# Edits to a minibinder against a DUF995 domain-containing protein

The target is a DUF995 domain-containing protein from Rhodobacterales, or possibly one domain of it.

Target sequence: MFASPSQIVPALALGLCLGFSGAVKATDTERFDSYTQGRTIHFDWEGQPYGAERYLPGQRVIWSFLDGRCIEGEWYMQAGDICFIYEDRPDAQCWSYQIDGTGLSVTIERDTGPALTLTEQKRPRDEMVCLGPEVGV

Starting binder sequence: MDPFDQAEDLLRRYGVEDFDDLDREMRRLYNEALASGSSEAEARAKAQLFRRLGRAILQQQQRR

Co-folded model of the target and the binder:
């Protein structure tokens, strides 16, 4: 019985993985933040308007189904996915993402049923409306 | 935000059991959004989203 079936791998793999793994994760967070910060991104589902997400400093977001109600949340990267936690539900929602010349798209897998994909709508839009607690009073 | 859990709750709360119920509530949401000051495009987007989610949920209940 030998406790070292891969003794040549442990030390070398750790050094290399640390150096490159850290850079890749920082790049994903920076890439997503650079693309989204300060913007309100409107999303389509199956080619039709679905909702909008406003991106604020500090990886904060505001989501709306464009019905005057807005939901605050945060985003973060986890294992290459973009995860969102919103104030109105306890579980994070994690999406794979793609940013290219057509814009941002995100996909979430479900335990059952088809995956859901939301795609950025690039046409000009009015600013997202949130009915806040301070309404001229 | 993942729409399916929220849509199932909304359909239950509004008593939507079939496509006729769904169309009724879609029209109500459209008119309510217009009355609240939404543009026609925004009101249509909200109503159409509700209808699309409701159709998907009703169809999923048939295993499709």
């Amino acid at each position: 019985m030998f406790a070292s079936p891969s003794q040549i791998v442990p030390a070398l793999a750790l050094g290399l993985c640390l150096g490159f793994s850290g850079a890749v994760k920082a790049t994903d967070t920076e890439r997503f933040d650079s693309y989204t910060q300060g913007r309100t991104i409107h999303f389509d589902w199956e080619g039709q308007p679905y909702g909008a997400e406003r991106y604020l400093p500090g990886q904060r977001v505001i989501w709306s189904f464009l019905d005057g109600r807005c939901i605050e949340g945060e985003w973060y990267m986890q294992a290459g996915d973009i995860c969102f936690i919103y104030e109105d539900r306890p579980d994070a929602q994690c999406w794979s993402y793609q940013i290219d010349g057509t814009g941002l798209s995100v996909t979430i897998e479900r335990d059952t049923g088809p995956a859901l994909t939301l795609t950025e709508q690039k046409r000009p839009r009015d600013e997202m409306v949130c009915l806040g607690p301070e309404v001229g009073v | 935000m993942d729409p399916f859990d929220q849509a199932e709750d909304l359909l239950r709360r509004y008593g939507v059991e079939d496509f006729d119920d769904l169309d009724r509530e879609m029209r109500r949401l459209y008119n309510e959004a217009l009355a609240s000051g939404s543009s026609e495009a925004e009101a249509r987007a909200k109503a159409q989203l509700f209808r699309r989610l409701g159709r998907a949920i009703l169809q999923q209940q048939q295993r499709r």

All structures and outcomes here are computed predictions, and none has been tested by experiment.

## P to A at position 3

Bearing P to A at position 3, in helix 1, the binder is predicted to bind the target less strongly. Neither the starting design nor this mutant can be placed reliably on the target, so no contact explains the drop. The starting sequence remains the working design.

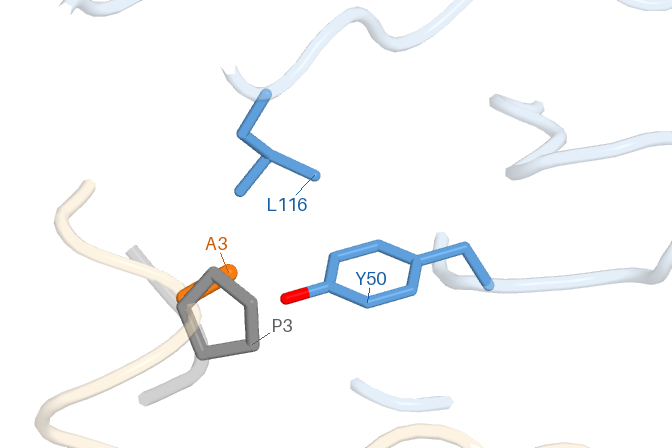
P to A at binder position 3 with target Y50 and L116; close-ups show the old side chain in gray, the new one in orange and target residues in blue. In every panel, a dashed line is a polar contact in that particular model; only those that persist from model to model count as bonds in the text.

## R to K at position 52

The mutant with R to K at position 52 is classed as enhancing predicted affinity. The binder now takes a defined position, with K52 in helix 3 forming a salt bridge to target E46. Arginine is also positive, so charge alone does not explain the gain, though the smaller lysine may fit better. The edit enters the working design.

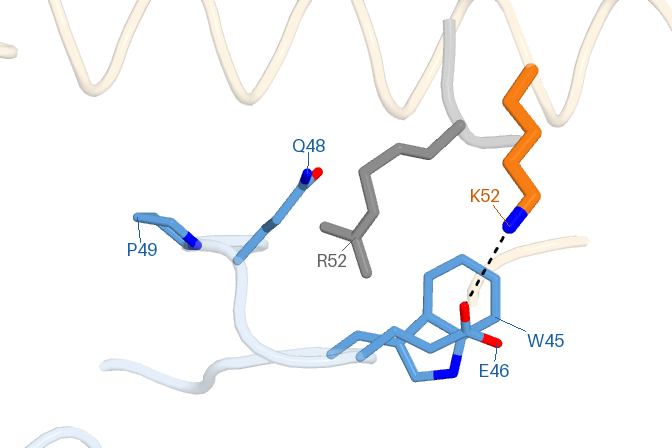
R to K at binder position 52 with target W45, E46, Q48 and P49.

## M to Q at position 1

Predicted engagement of the target wanes sharply with M to Q at position 1. In the binder's N-terminal loop, M1 makes a backbone hydrogen bond to target Y50 and nestles against target W63, Y86 and R89. The mutant has no dependable placement, perhaps because a polar amide suits this largely aromatic site less well than methionine does. The edit is dropped.

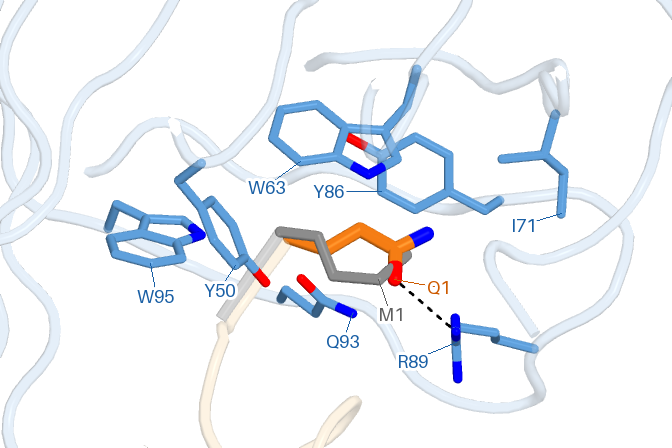
M to Q at binder position 1 with target Y50, W63, Y86 and R89.

## F to M at position 50

F to M at position 50 is expected to make the binder neither tighter nor looser than the working design. Both side chains reach from helix 3 to rest on target F65, which suggests that this hydrophobic contact does not need an aromatic ring. The working design keeps F50.

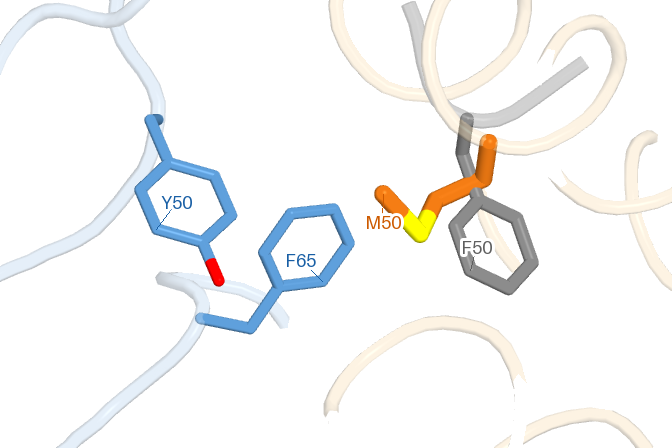
F to M at binder position 50 with target Y50 and F65.

## S to A at position 38

If S to A at position 38 is introduced, the predicted verdict for binding is essentially no change. Binder S38 sits in a loop and only grazes target L66, while alanine makes no lasting contact. The hydroxyl appears to contribute little, and the edit is not carried forward.

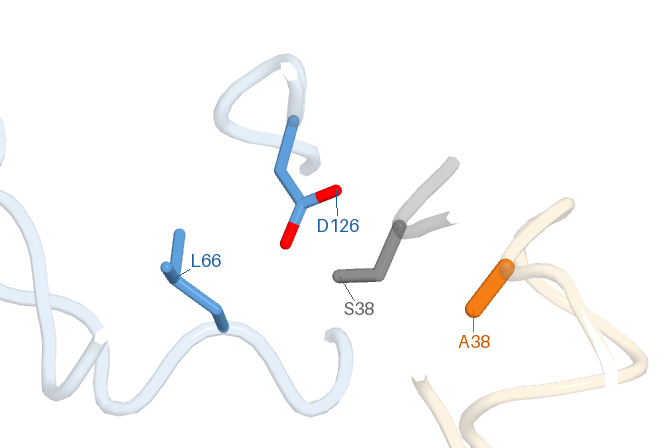
S to A at binder position 38 with target L66 and D126.

## P to F at position 3 and R to Y at position 13

Bearing P to F at position 3 and R to Y at position 13, the binder is predicted to bind far less strongly. Binder P3 fits against target W45, Y50, L116 and L118. Further along helix 1, R13 forms a salt bridge with target D88 while lying against the like-charged target R69. The mutant finds no settled position. Phenylalanine may crowd the proline's site and tyrosine cannot keep the salt bridge, but the effects cannot be separated. Neither edit is kept.

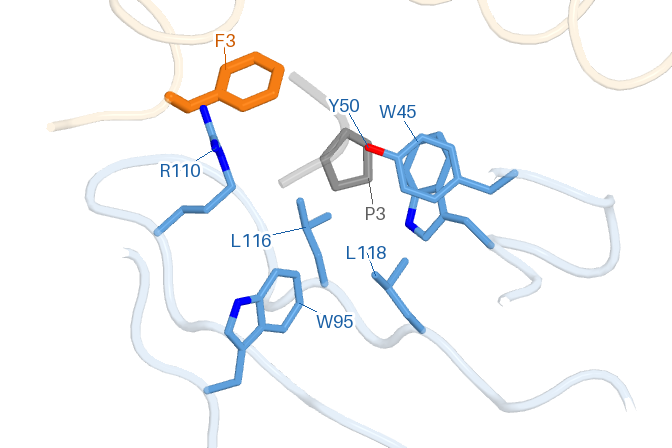
P to F at binder position 3, overlaid on the earlier design's pose, with target W45, Y50, L116 and L118.

## F to D at position 4 and Q to R at position 6

The mutant with F to D at position 4 and Q to R at position 6 is classed as greatly reducing predicted affinity. In helix 1, binder F4 lies against target R110 and L116, while binder Q6 touches target Y50 and F65 and hydrogen-bonds to target W63. With both replaced, the binding mode becomes uncertain. Each edit puts a charge against partly hydrophobic surface, so either could be responsible. Both are discarded.

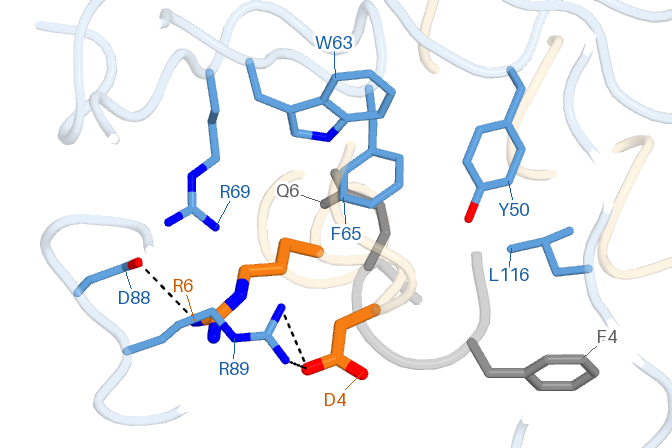
F to D at binder position 4 and Q to R at position 6 with target Y50, W63, F65 and L116.

## P to L at position 3

Modelled engagement of the target falls steeply with P to L at position 3. Proline's contacts with target W45, Y50, L116 and L118 give way to an interface that cannot be resolved. Leucine is hydrophobic too, and the small alanine also fares poorly, so proline's ring shape or its rigid backbone at the start of the helix may be what counts. The working design keeps P3.

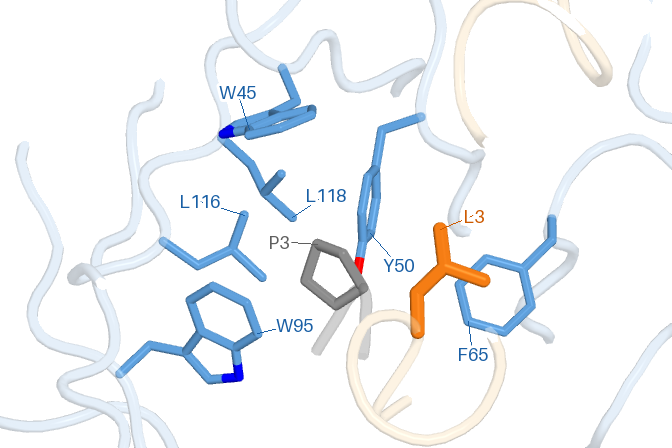
P to L at binder position 3 with target W45, Y50, L116 and L118.

## D to S at position 2

D to S at position 2 is expected to make the binder much looser than the working design. From the N-terminal loop, binder D2 makes a salt bridge with target R110 and a backbone hydrogen bond to target Q93. The mutant does not dock convincingly. Serine could in principle keep a backbone bond, so the missing negative charge is the likelier cause. The edit is set aside.

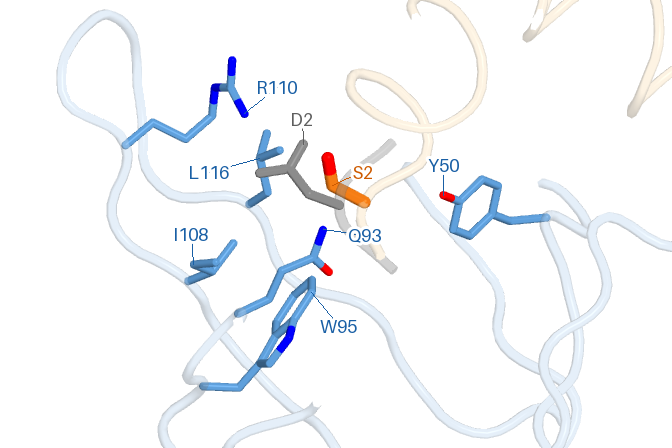
D to S at binder position 2, overlaid on the earlier design's pose, with target Y50, Q93 and R110.

## L to H at position 49

If L to H at position 49 is introduced, the computed verdict for binding is severe impairment. Binder L49, in helix 3, presses against the rings of target W45 and Y50, whereas the mutant has no reliable placement. Histidine is flatter and more polar, and probably covers this hydrophobic patch poorly. The working design keeps L49.

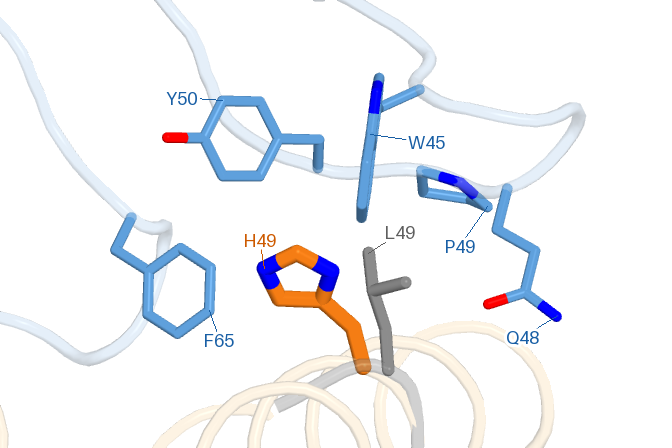
L to H at binder position 49, overlaid on the earlier design's pose, with target W45, P49 and Y50.

## P to W at position 3 and Q to F at position 6

Bearing P to W at position 3 and Q to F at position 6, the binder is predicted to bind much less strongly. Its position becomes uncertain, leaving no clear replacement for proline's fit among target W45, Y50, L116 and L118 or glutamine's hydrogen bond to target W63. Tryptophan may be too bulky, and the phenylalanine side chain cannot make that bond, though neither edit is tested alone. Both are dropped.

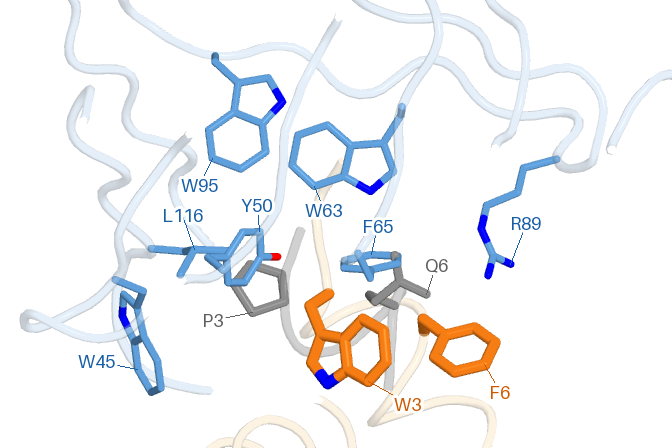
P to W at binder position 3 and Q to F at position 6 with target W45, Y50, W63 and F65.

## S to V at position 36

The mutant with S to V at position 36 is classed as greatly enhancing predicted affinity. Binder S36, in helix 2, only brushes target L66, D67, G68, V129 and L131. Valine sits firmly against target D67, G68, V129 and L131. Its branched, nonpolar side chain plausibly fills a space between these target loops that serine leaves open. The edit joins K52 in the working design.

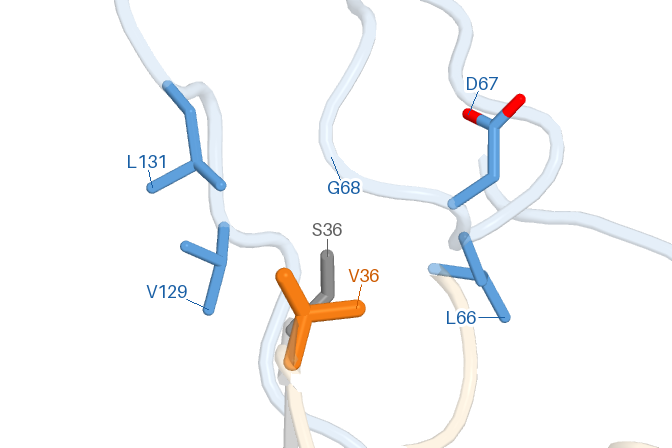
S to V at binder position 36 with target D67, G68, V129 and L131.

## F to D at position 4

Predicted engagement of the target weakens greatly with F to D at position 4. Phenylalanine rests on target R110 and L116, while the mutant has no well-defined binding mode. Aspartate might seem a natural partner for that arginine, but the site appears to need a broad nonpolar face. The edit is thus harmful even without a change at binder position 6, and it is not kept.

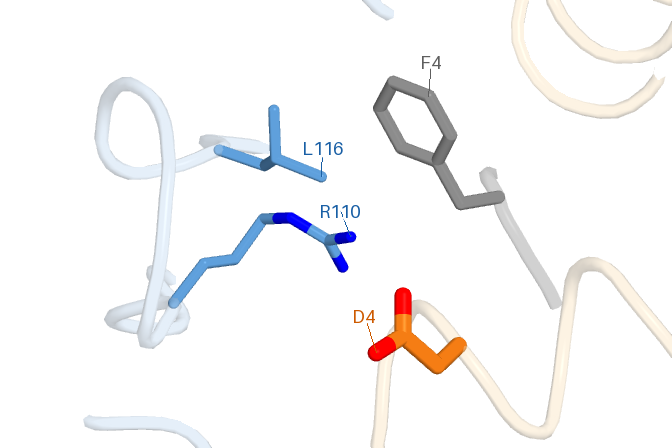
F to D at binder position 4, overlaid on the earlier design's pose, with target R110 and L116.

## M to Q at position 1 and V to R at position 36

M to Q at position 1 together with V to R at position 36 is expected to make the binder looser than the working design. Binder Q1 keeps the backbone bond to target Y50 and both touches and hydrogen-bonds to target W63, but loses methionine's contacts with target I71, Y86 and R89. Binder R36 still touches target D67 and hydrogen-bonds to the backbone of target L66 and D67, but gives up target G68, V129 and L131.

Elsewhere, binder D5 gains a salt bridge with target R89, and binder E32 is no longer close to the like-charged target D67. These polar gains apparently fail to repay the lost packing, although each edit's share is unclear. The working design keeps M1 and V36.

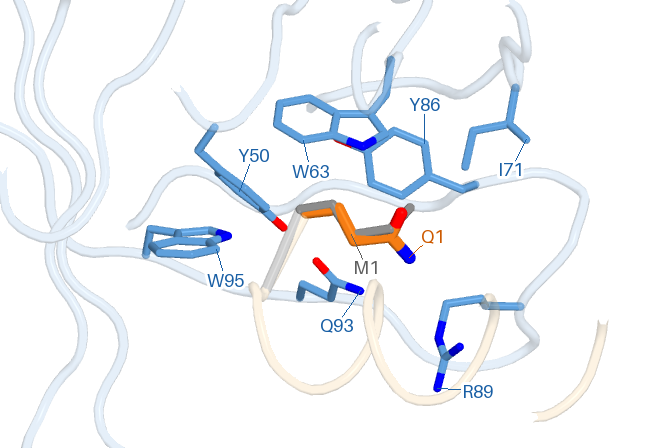
M to Q at binder position 1 with target Y50, W63, I71, Y86 and R89.

## Q to Y at position 6

If Q to Y at position 6 is introduced, the predicted verdict for binding is a large impairment. Glutamine fits against target Y50 and F65 while hydrogen-bonding to target W63, and the mutant cannot be positioned with any certainty. Tyrosine can form hydrogen bonds, but its rigid ring probably cannot reproduce that geometry in the space available. The edit is discarded.

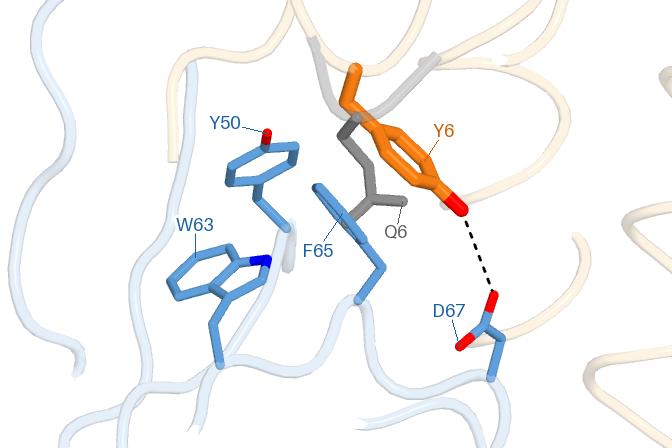
Q to Y at binder position 6 with target Y50, W63, F65 and D67.

## E to R at position 32 and K to R at position 46

Bearing E to R at position 32 and K to R at position 46, the binder is predicted to bind far more strongly. In helix 2, binder E32 has a salt bridge with target R69 but sits near the negative target D67. R32 instead lies against D67 and forms a salt bridge with it, turning a likely repulsion into an attraction.

In helix 3, binder K46 touches target F65 and L66 and hydrogen-bonds to the backbone of target Y50 and F65. R46 loses those bonds and comes near the positive target R125, but extends the packing to Y50. Binder D5 also gains a salt bridge with target R89, while binder D2 and A45 settle against target R110 and P49, respectively. Neither edit can be credited alone, and both enter the working design.

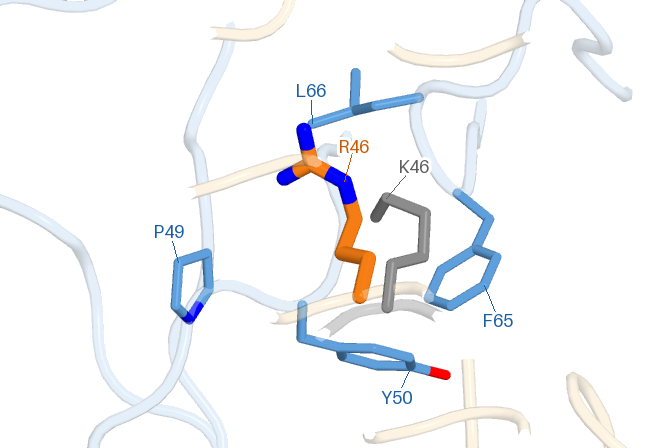
K to R at binder position 46 with target P49, Y50, F65 and L66.

## R to Y at position 46

The mutant with R to Y at position 46 is classed as strongly reducing predicted affinity. Tyrosine still touches target Y50 and L66, but trades packing against target F65 for a hydrogen bond to its backbone. Binder L10 and L29 also lose contact with F65, and binder D2 no longer rests against target R110. New contacts form from binder M1 to target F65 and from binder Q6 and F50 to target Y50. Disturbed packing around F65 may outweigh these gains. The working design keeps R46.

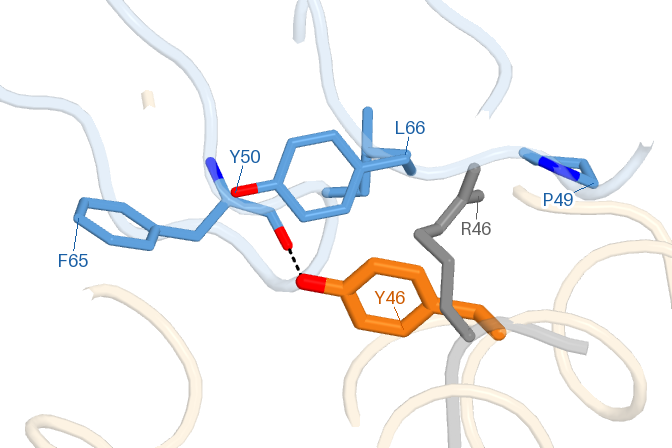
R to Y at binder position 46 with target P49, Y50, F65 and L66.

## M to L at position 1 and D to T at position 5

Computed engagement of the target wanes sharply with M to L at position 1 and D to T at position 5. Binder L1 keeps the backbone bond to target Y50 and contact with target W63 and Y86, but no longer reaches target I71 or R89. In helix 1, binder D5 has a salt bridge with target R89 and a hydrogen bond to target Q93, whereas threonine only skims both. Binder D2 also loses its packing against target R110. Leucine's shorter reach, the missing charge or both may be responsible. Neither edit is kept.

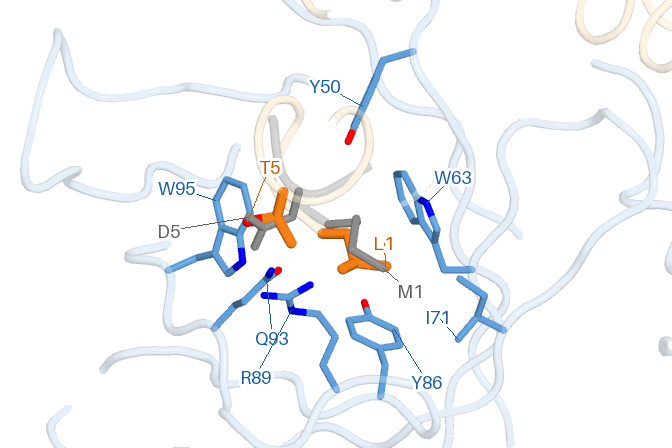
M to L at binder position 1 and D to T at position 5 with target W63, I71, Y86, R89 and Q93.

## The resulting design

The best design overall carries E to R at position 32, S to V at position 36, K to R at position 46 and R to K at position 52. It is predicted to bind far better than the start, and its interface is modelled with confidence.

Final sequence: MDPFDQAEDLLRRYGVEDFDDLDREMRRLYNRALAVGSSEAEARARAQLFRKLGRAILQQQQRR

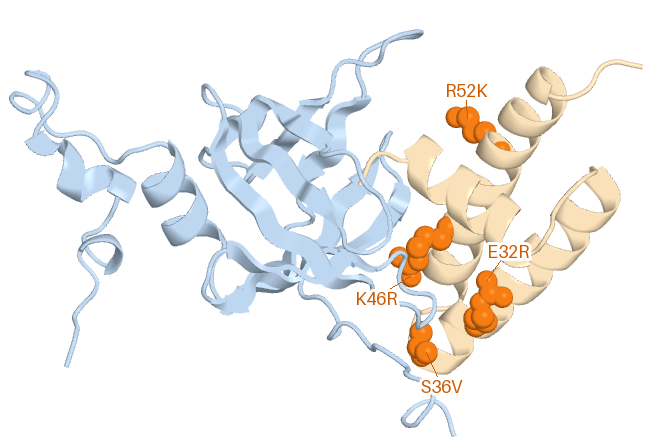
The whole final complex, with the target in pale blue, the binder in pale orange and side chains that differ from the start as orange spheres.

## What this target wants from a binder

The predictions favor a closely fitted binder N-terminus. This means a long, nonpolar M1 against target W63, I71 and Y86, a compact P3 against target W45, Y50 and L116, and an aromatic F4 against target R110 and L116. Acidic binder D2 and D5 pair with target R110 and R89, respectively, and the amide of binder Q6 hydrogen-bonds to target W63.

In helix 2, they favor a small hydrophobic V36 against target V129 and L131. In helix 3, they favor a nonpolar L49 against target W45 and Y50, and K52 opposite target E46. Binder R32 and R46 are favored as a pair, the first meeting target D67 and the second target Y50, F65 and L66. The binder tolerates alanine at position 38 and methionine at position 50.

The predictions argue against replacing binder P3, removing the charge at position 2, putting a ring at position 6 or tyrosine at position 46, and trading hydrophobic packing for polar side chains at positions 1, 4, 36 and 49.